Reading the interface of a nanobody against YbeY

The starting design is a 124-residue nanobody that sits across strands and neighbouring helices of the endoribonuclease YbeY from Alphaproteobacteria. All structures and binding outcomes here come from computation, not measurement.

Target sequence: MIKYSFTCKSNQWPPRLKKIDMLLKKIIKFKDDLHFKKNIDYDCNLILTNDKLIKKMNLQFRKINKSTDVLTFVSNVNINMKKPRKICDIFLSAETILKDSKINEINFYDHLTHIIVHSFLHINGFVHKKINDFVQMKKEEIKVLKKLSISNPYLL

Starting nanobody: EVQVVESGGGLVQPGGSLRLSCAASGFPSSIEVFAMAWYRQAPGNQHERVAIIFPKDFTVYRDSVKGRFTISRDNAKNTGYLQMNSLKSEDTAVYYCATLTFKDSETLEFENYWGQGTQVTVSS

Structure prediction before any mutation:
């Protein structure tokens, strides 16, 4: 089962919550293409924040003193192993996402959908450490985005 | 060897308060405890995260405890706290402290280190 929740830490997010909830429901319909496991419960916490907070997190985690659009954290809950559970904390910066969507002339919600798809693939073990891993992850993103009627973002 | 030890549980009446403490030790000096969280498990239920505190005192709470529980930490001592006020019978559970450390900064995966838990019982 895949559950999600929102924590708003920036004023830019509350007006968008209804649309984001609709997008998440659509994305989760393709859970098999996103490689979610049937035998694992997922708690996805979307922490809807700003450049200031996410920059601090990026410095703490990745030692990069820059803002980013998303940071995705995965933790396993393995106490009393009845059913495996993953806790996923997904930080999203409204300012960076808005800026990038404007620069690339992409609809904000299409761009946000791509970012969420990217985060879900990360949760399920996709990485970009090596060139082959990067190409494979892009392929998976494009495949899911096509099912969501979103053009290949890498042809821009 | 990493050790996580919870304390401060006990029996309390509805409306009462308890303060849980979490002491984490045995981390290599090169390892930073990034975040601390409190989980609980009532009999017959799955573990649920009650609260987490990220760097710069950024906190996230489960809705059912928001306004009643406060998570805090002392980074210098790798110690975490959960102040629990206005306790209800449904708060009865074993409470576990979890510490999150970097496993890999490129994949943003965490190692979770769990304590043995401390019992909280809210009963008339």

Residues are numbered sequentially along each chain, not by an antibody scheme. In the binder's CDR2, F54 and F58 lie on a hydrophobic patch around target I47 and F91. In CDR3, L108 and F110 cover target F61 and F73. The framework rests against target V77 and I79, and its R49 forms a salt bridge with target D89. This design is the first running best.

1. Does the mutant E32Y/T59K/L100P at least match the start? No, its predicted binding falls short. In CDR1, tyrosine gives up the hydrogen bond to target Q60 and the salt bridge to target K63 that E32 makes. Binder residue 59 still only grazes target K9, residue 100 loses a faint contact with target S75, and binder E106 gains contacts with target H128. The lost charge pair or a proline constraining CDR3 could be responsible, but the mutations cannot be separated.

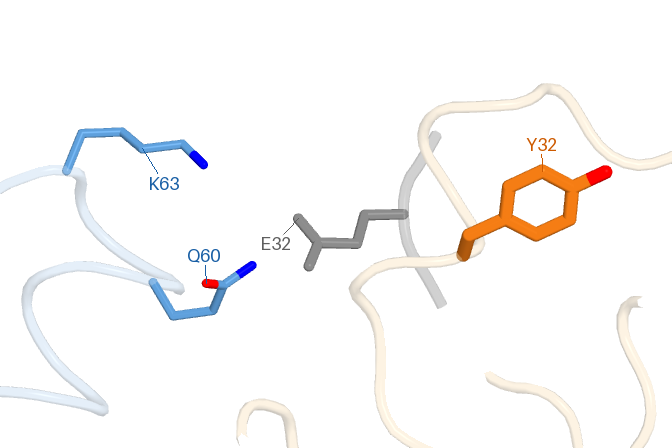
E32Y is shown near target Q60 and K63, with the old side chain gray, the new one orange and target residues blue. Here and below, any dashes link polar atoms that lie close in one sampled model; the description keeps to bonds found in a majority of the models.

2. How does F34K look for binding? Promising: predicted binding improves, and this becomes the running best. The CDR1 lysine still lies against target F61 and adds a hydrogen bond to the backbone of target Q60. A long carbon chain with a polar tip may suit this spot, even though a few contacts disappear elsewhere, including binder E32's salt bridge.

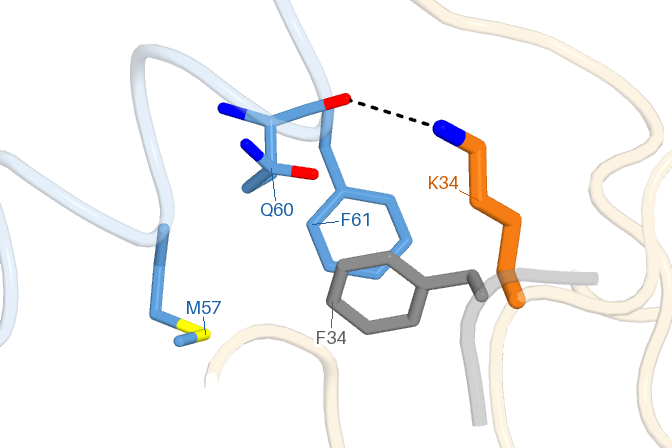
F34K is shown with target M57, Q60 and F61.

3. Would P55I/E106K be worth keeping? Yes, modelled binding improves, and both mutations carry forward. In CDR2, isoleucine retains proline's contacts with target Q60 and F61 and extends along that helix to K56 and M57. Binder D57 also gains a salt bridge to target K56. In CDR3, lysine abandons glutamate's contacts with target V127, H128 and K129, while binder K34 loses its hydrogen bond. Better coverage of the helix may outweigh these losses, though neither mutation is tested alone.

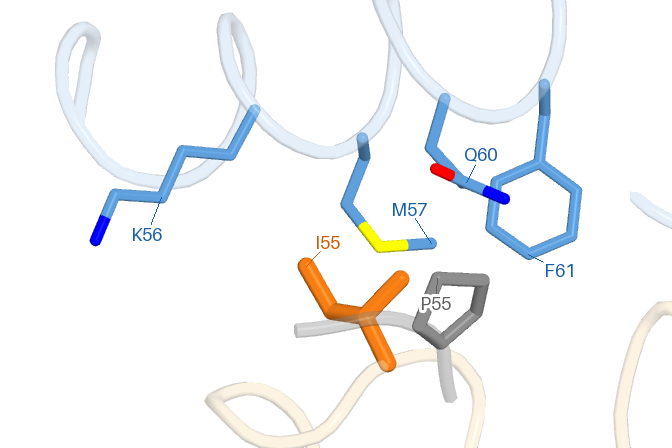
P55I is shown with target K56, M57, Q60 and F61.

4. Is F110Y affinity-enhancing, affinity-reducing or neutral? It is predicted to be strongly affinity-reducing. This CDR3 residue keeps its contact with target F73 and its backbone hydrogen bond to target V74, but trades target F61 for S75. Binder F54 also comes away from target F73. Tyrosine adds only a hydroxyl, which suggests that this group is poorly accommodated beside the aromatic patch.

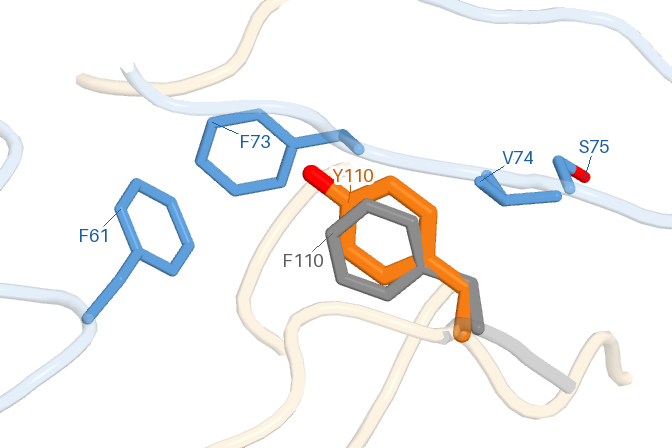
F110Y is shown with target F61, F73, V74 and S75.

5. Does K34F/F54W/V60I clear the bar set by the running best? No, computed binding is weaker. Phenylalanine at 34 removes a positive charge near target K63 and touches target Q60 and F61. Tryptophan at 54 adds bulk without finding new partners, and isoleucine at 60 keeps target I47 but loses T7. Other contacts with the target's strands vanish too, so the larger residues may unsettle the fit.

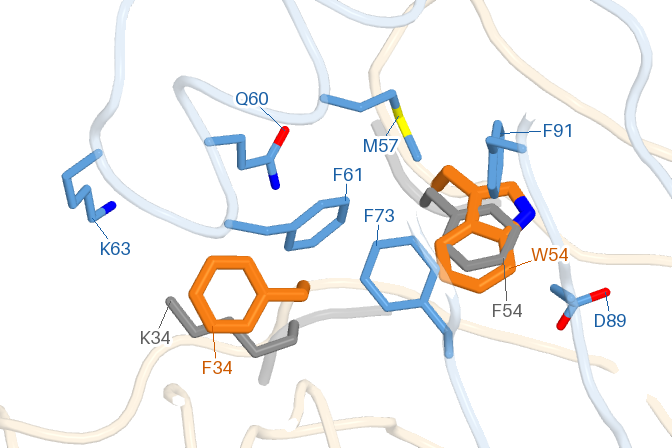
F54W and K34F are shown with target M57, Q60, F61, K63, F73, D89 and F91.

6. What is the outlook for I55Y/F110Y? Poor: predicted binding deteriorates. Of the four target helix residues that isoleucine touches, tyrosine at 55 retains only Q60. Tyrosine at 110 again exchanges target F61 for S75. Since F110Y is harmful alone, the decline cannot be pinned on I55Y.

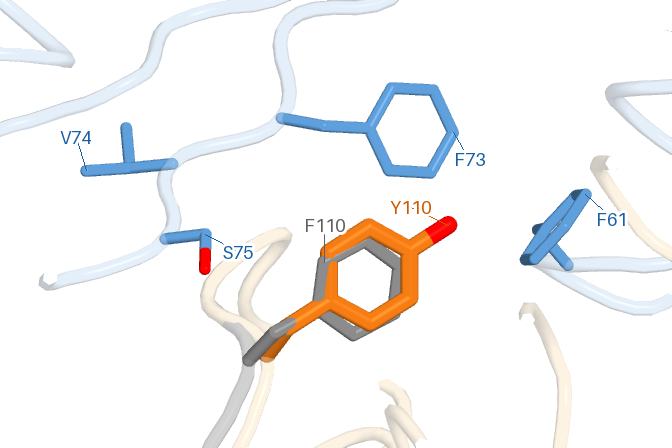
F110Y is shown in this double mutant with target F61, F73, V74 and S75.

7. If F54L were adopted, would it earn its place? No, modelled binding declines. Leucine still meets target M57, F61 and F91 but no longer reaches F73 or D89. Being hydrophobic may not be enough here, as the flat ring spans more of the patch.

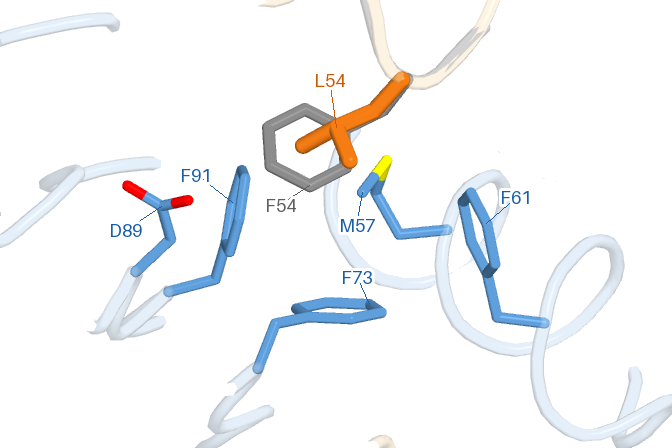
F54L is shown with target M57, F61, F73, D89 and F91.

8. How would you classify I55G/F58I/F110L? It is predicted to enhance affinity, and all three mutations enter the running best. Glycine leaves little contact at 55, but neighbouring binder K56 gains a hydrogen bond from its backbone to target Q60. Isoleucine at 58 keeps target L53, M57 and F91, drops K9, I47 and T49, and adds target K56. Leucine at 110 holds target F73 and V74 while releasing F61. Smaller residues may let CDR2 settle against the helix, but the credit belongs to the set.

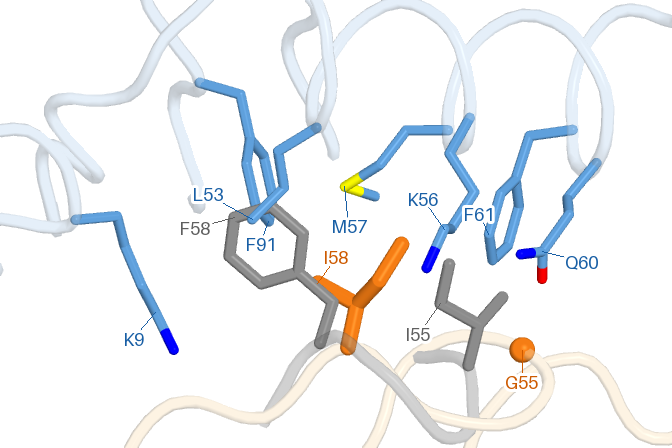
F58I and I55G are shown with target K9, L53, K56, M57, Q60, F61 and F91.

9. Is G55E/T107V at least as good as the running best? No, its predicted binding falls far short. Glutamate hydrogen-bonds to target Q60, but binder K56's backbone bond to that residue disappears, and binder I58 leaves target K56. In CDR3, valine preserves the backbone bond to target H122 but loses target V127. One new hydrogen bond apparently cannot repay disturbances in both loops.

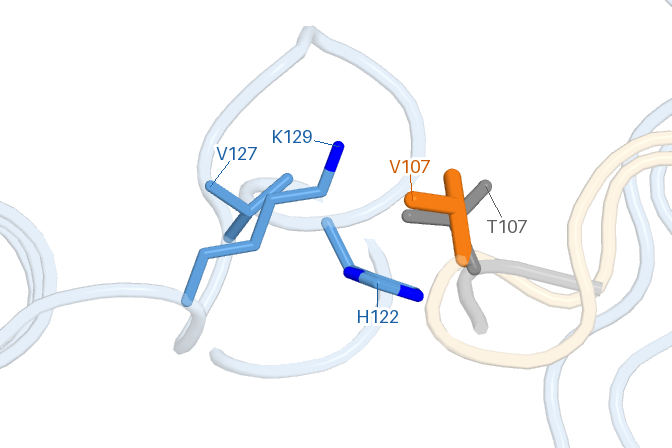
T107V is shown with target H122, V127 and K129.

10. How does D104N look? Unremarkable, with computed binding about the same, so the running best stays. The CDR3 aspartate only brushes target K129, and asparagine has no lasting partner. This peripheral charge seems to contribute little.

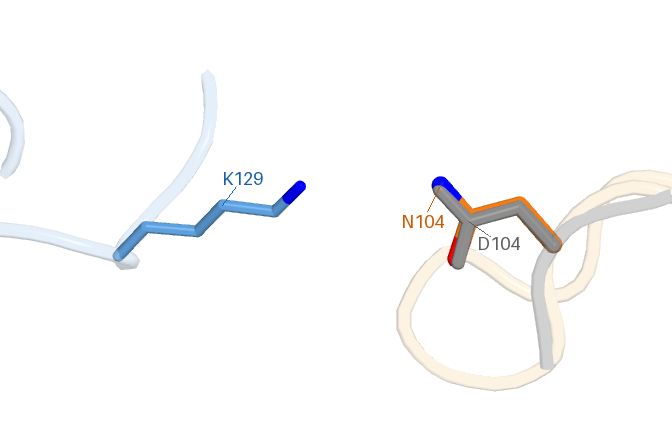
D104N is shown with target K129.

11. Would L110I be worth adopting? No, predicted binding declines. The backbone bond to target V74 survives, but the side chain shifts from target F73 to V74 and S75. Binder K56's bond to target Q60 is lost as well. Isoleucine branches closer to the backbone than leucine, which may steer it away from the target's ring.

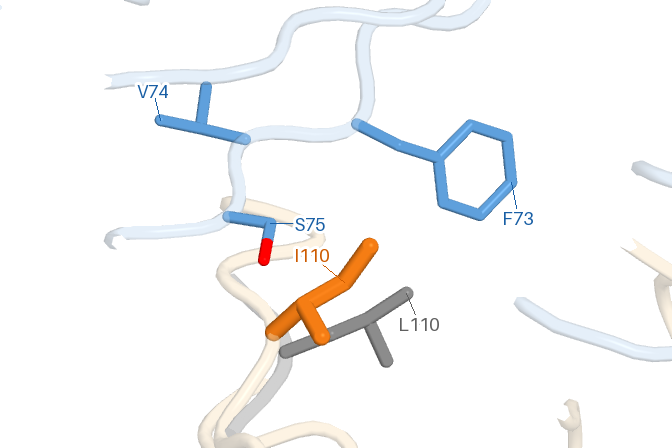
L110I is shown with target F73, V74 and S75.

12. Does I58T/L110W raise affinity, lower it or leave it alone? The prediction is roughly neutral, and the pair is not kept. Threonine holds target L53, M57 and F91 but loses target K56. Tryptophan keeps target F73 and adds F61 and S75. Both mutations may be tolerated, or a gain from one may offset a loss from the other.

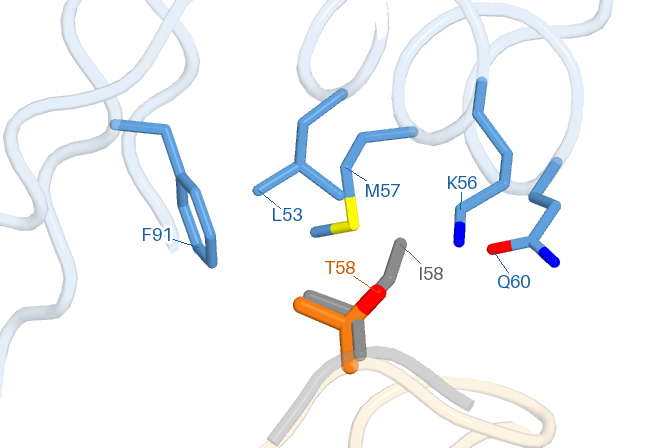
I58T is shown with target L53, K56, M57, Q60 and F91.

13. Can I58W/L108I match the running best? No, modelled binding is much weaker. Tryptophan leaves target L53 and F91 for Q60 and F61, and binder D57 loses its salt bridge. Isoleucine at 108 keeps target T72 but exchanges R62, L71 and F73 for packing against V74 and H122. Each side chain leaves a hydrophobic seat, so either could be costly.

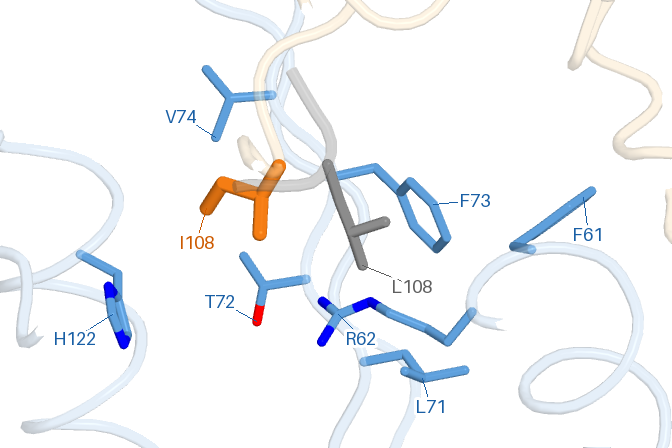
L108I is shown with target F61, R62, L71, T72, F73, V74 and H122.

14. How does binding fare with K56R/N112P? It is predicted to be essentially unchanged, and the running best stands. Binder residue 56 bonds to target Q60 through its backbone, which arginine does just as lysine does. Proline at 112 forfeits a hydrogen bond to the backbone of target N76, suggesting that this bond is dispensable.

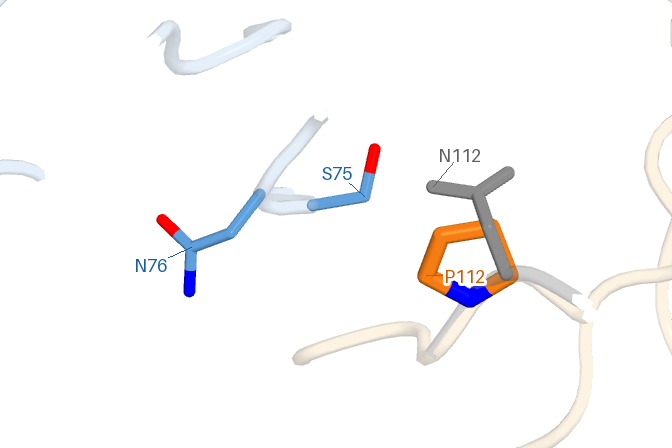
N112P is shown with target S75 and N76.

15. Is F54G/F102L a pair to keep? No, computed binding declines. Leucine at 102 maintains the contact with target F61, but glycine at 54 gives up target M57, F61, F73, D89 and F91 and merely skims Q60. Uncovering that patch is the likelier cause, although this mutant does not isolate it.

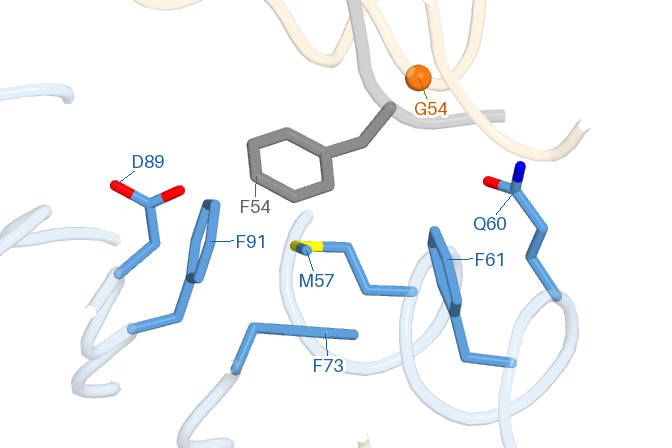
F54G is shown with target M57, Q60, F61, F73, D89 and F91.

16. Where does F54L/F102Y belong: enhancing, reducing or neutral? It is about neutral for predicted affinity and is not carried forward. Leucine at 54 retains only target F61 and F91. Tyrosine at 102 stays against target F61 and adds a hydrogen bond to its backbone. That bond may offset the missing ring, but the running best has also changed since F54L was tried alone.

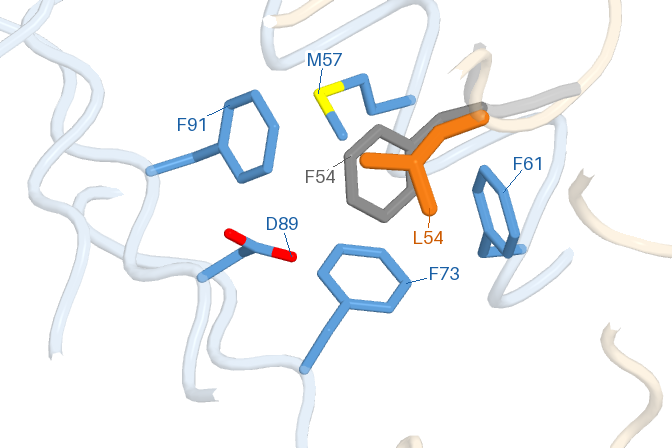
F54L is shown in this double mutant with target M57, F61, F73, D89 and F91.

17. Does F54L/L108V/L110Y measure up to the running best? No, predicted binding drops sharply. Leucine at 54 again touches only target F61 and F91, and valine at 108 loses target R62, L71 and T72. Tyrosine at 110 lies against target F73 and S75, as in the earlier mutants carrying it. Both backbone bonds to target V74 persist, suggesting that they cannot make up for poorly fitting side chains.

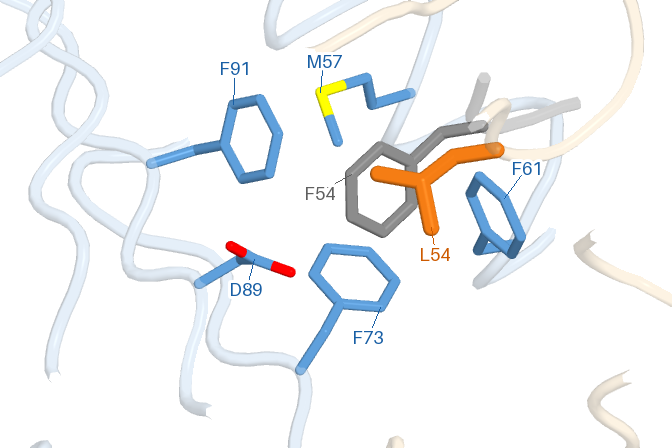
F54L is shown in this triple mutant with target M57, F61, F73, D89 and F91.

The best design overall is mutant 8, which differs from the start by F34K/P55G/F58I/E106K/F110L. Its predicted binding is far better than the start's, and its interface is modelled with confidence.

Final nanobody: EVQVVESGGGLVQPGGSLRLSCAASGFPSSIEVKAMAWYRQAPGNQHERVAIIFGKDITVYRDSVKGRFTISRDNAKNTGYLQMNSLKSEDTAVYYCATLTFKDSKTLELENYWGQGTQVTVSS

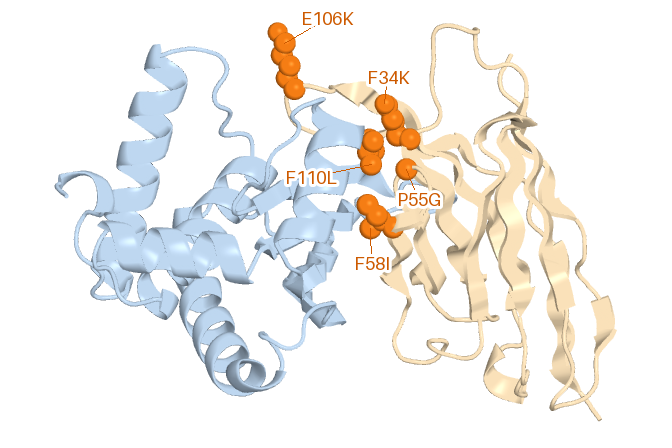
The whole final complex is shown with the target pale blue, the binder pale orange and the side chains that differ from the start as orange spheres.

What, then, does this target want? The predictions favor well-fitted hydrophobic cover for target M57, F61, F73 and F91. On the binder, that means phenylalanine at 54, a modest side chain such as isoleucine at 58, and leucines at 108 and 110, whose backbones pair with target V74. They also favor lysine at 34 and, together with the mutations at 58 and 110, glycine at 55. Around this core, binder R49 and D57 form salt bridges with target D89 and K56 respectively, and framework aromatics cover target V77 and I79. Binder positions 56, 104 and 112 appear tolerant of the changes tried.

The predictions disfavor tyrosine or isoleucine at binder position 110, and leucine at 54 as a lone change. On the less direct evidence of combined mutations, they also argue against glycine at 54, glutamate at 55, tryptophan at 58, and isoleucine or valine at 108.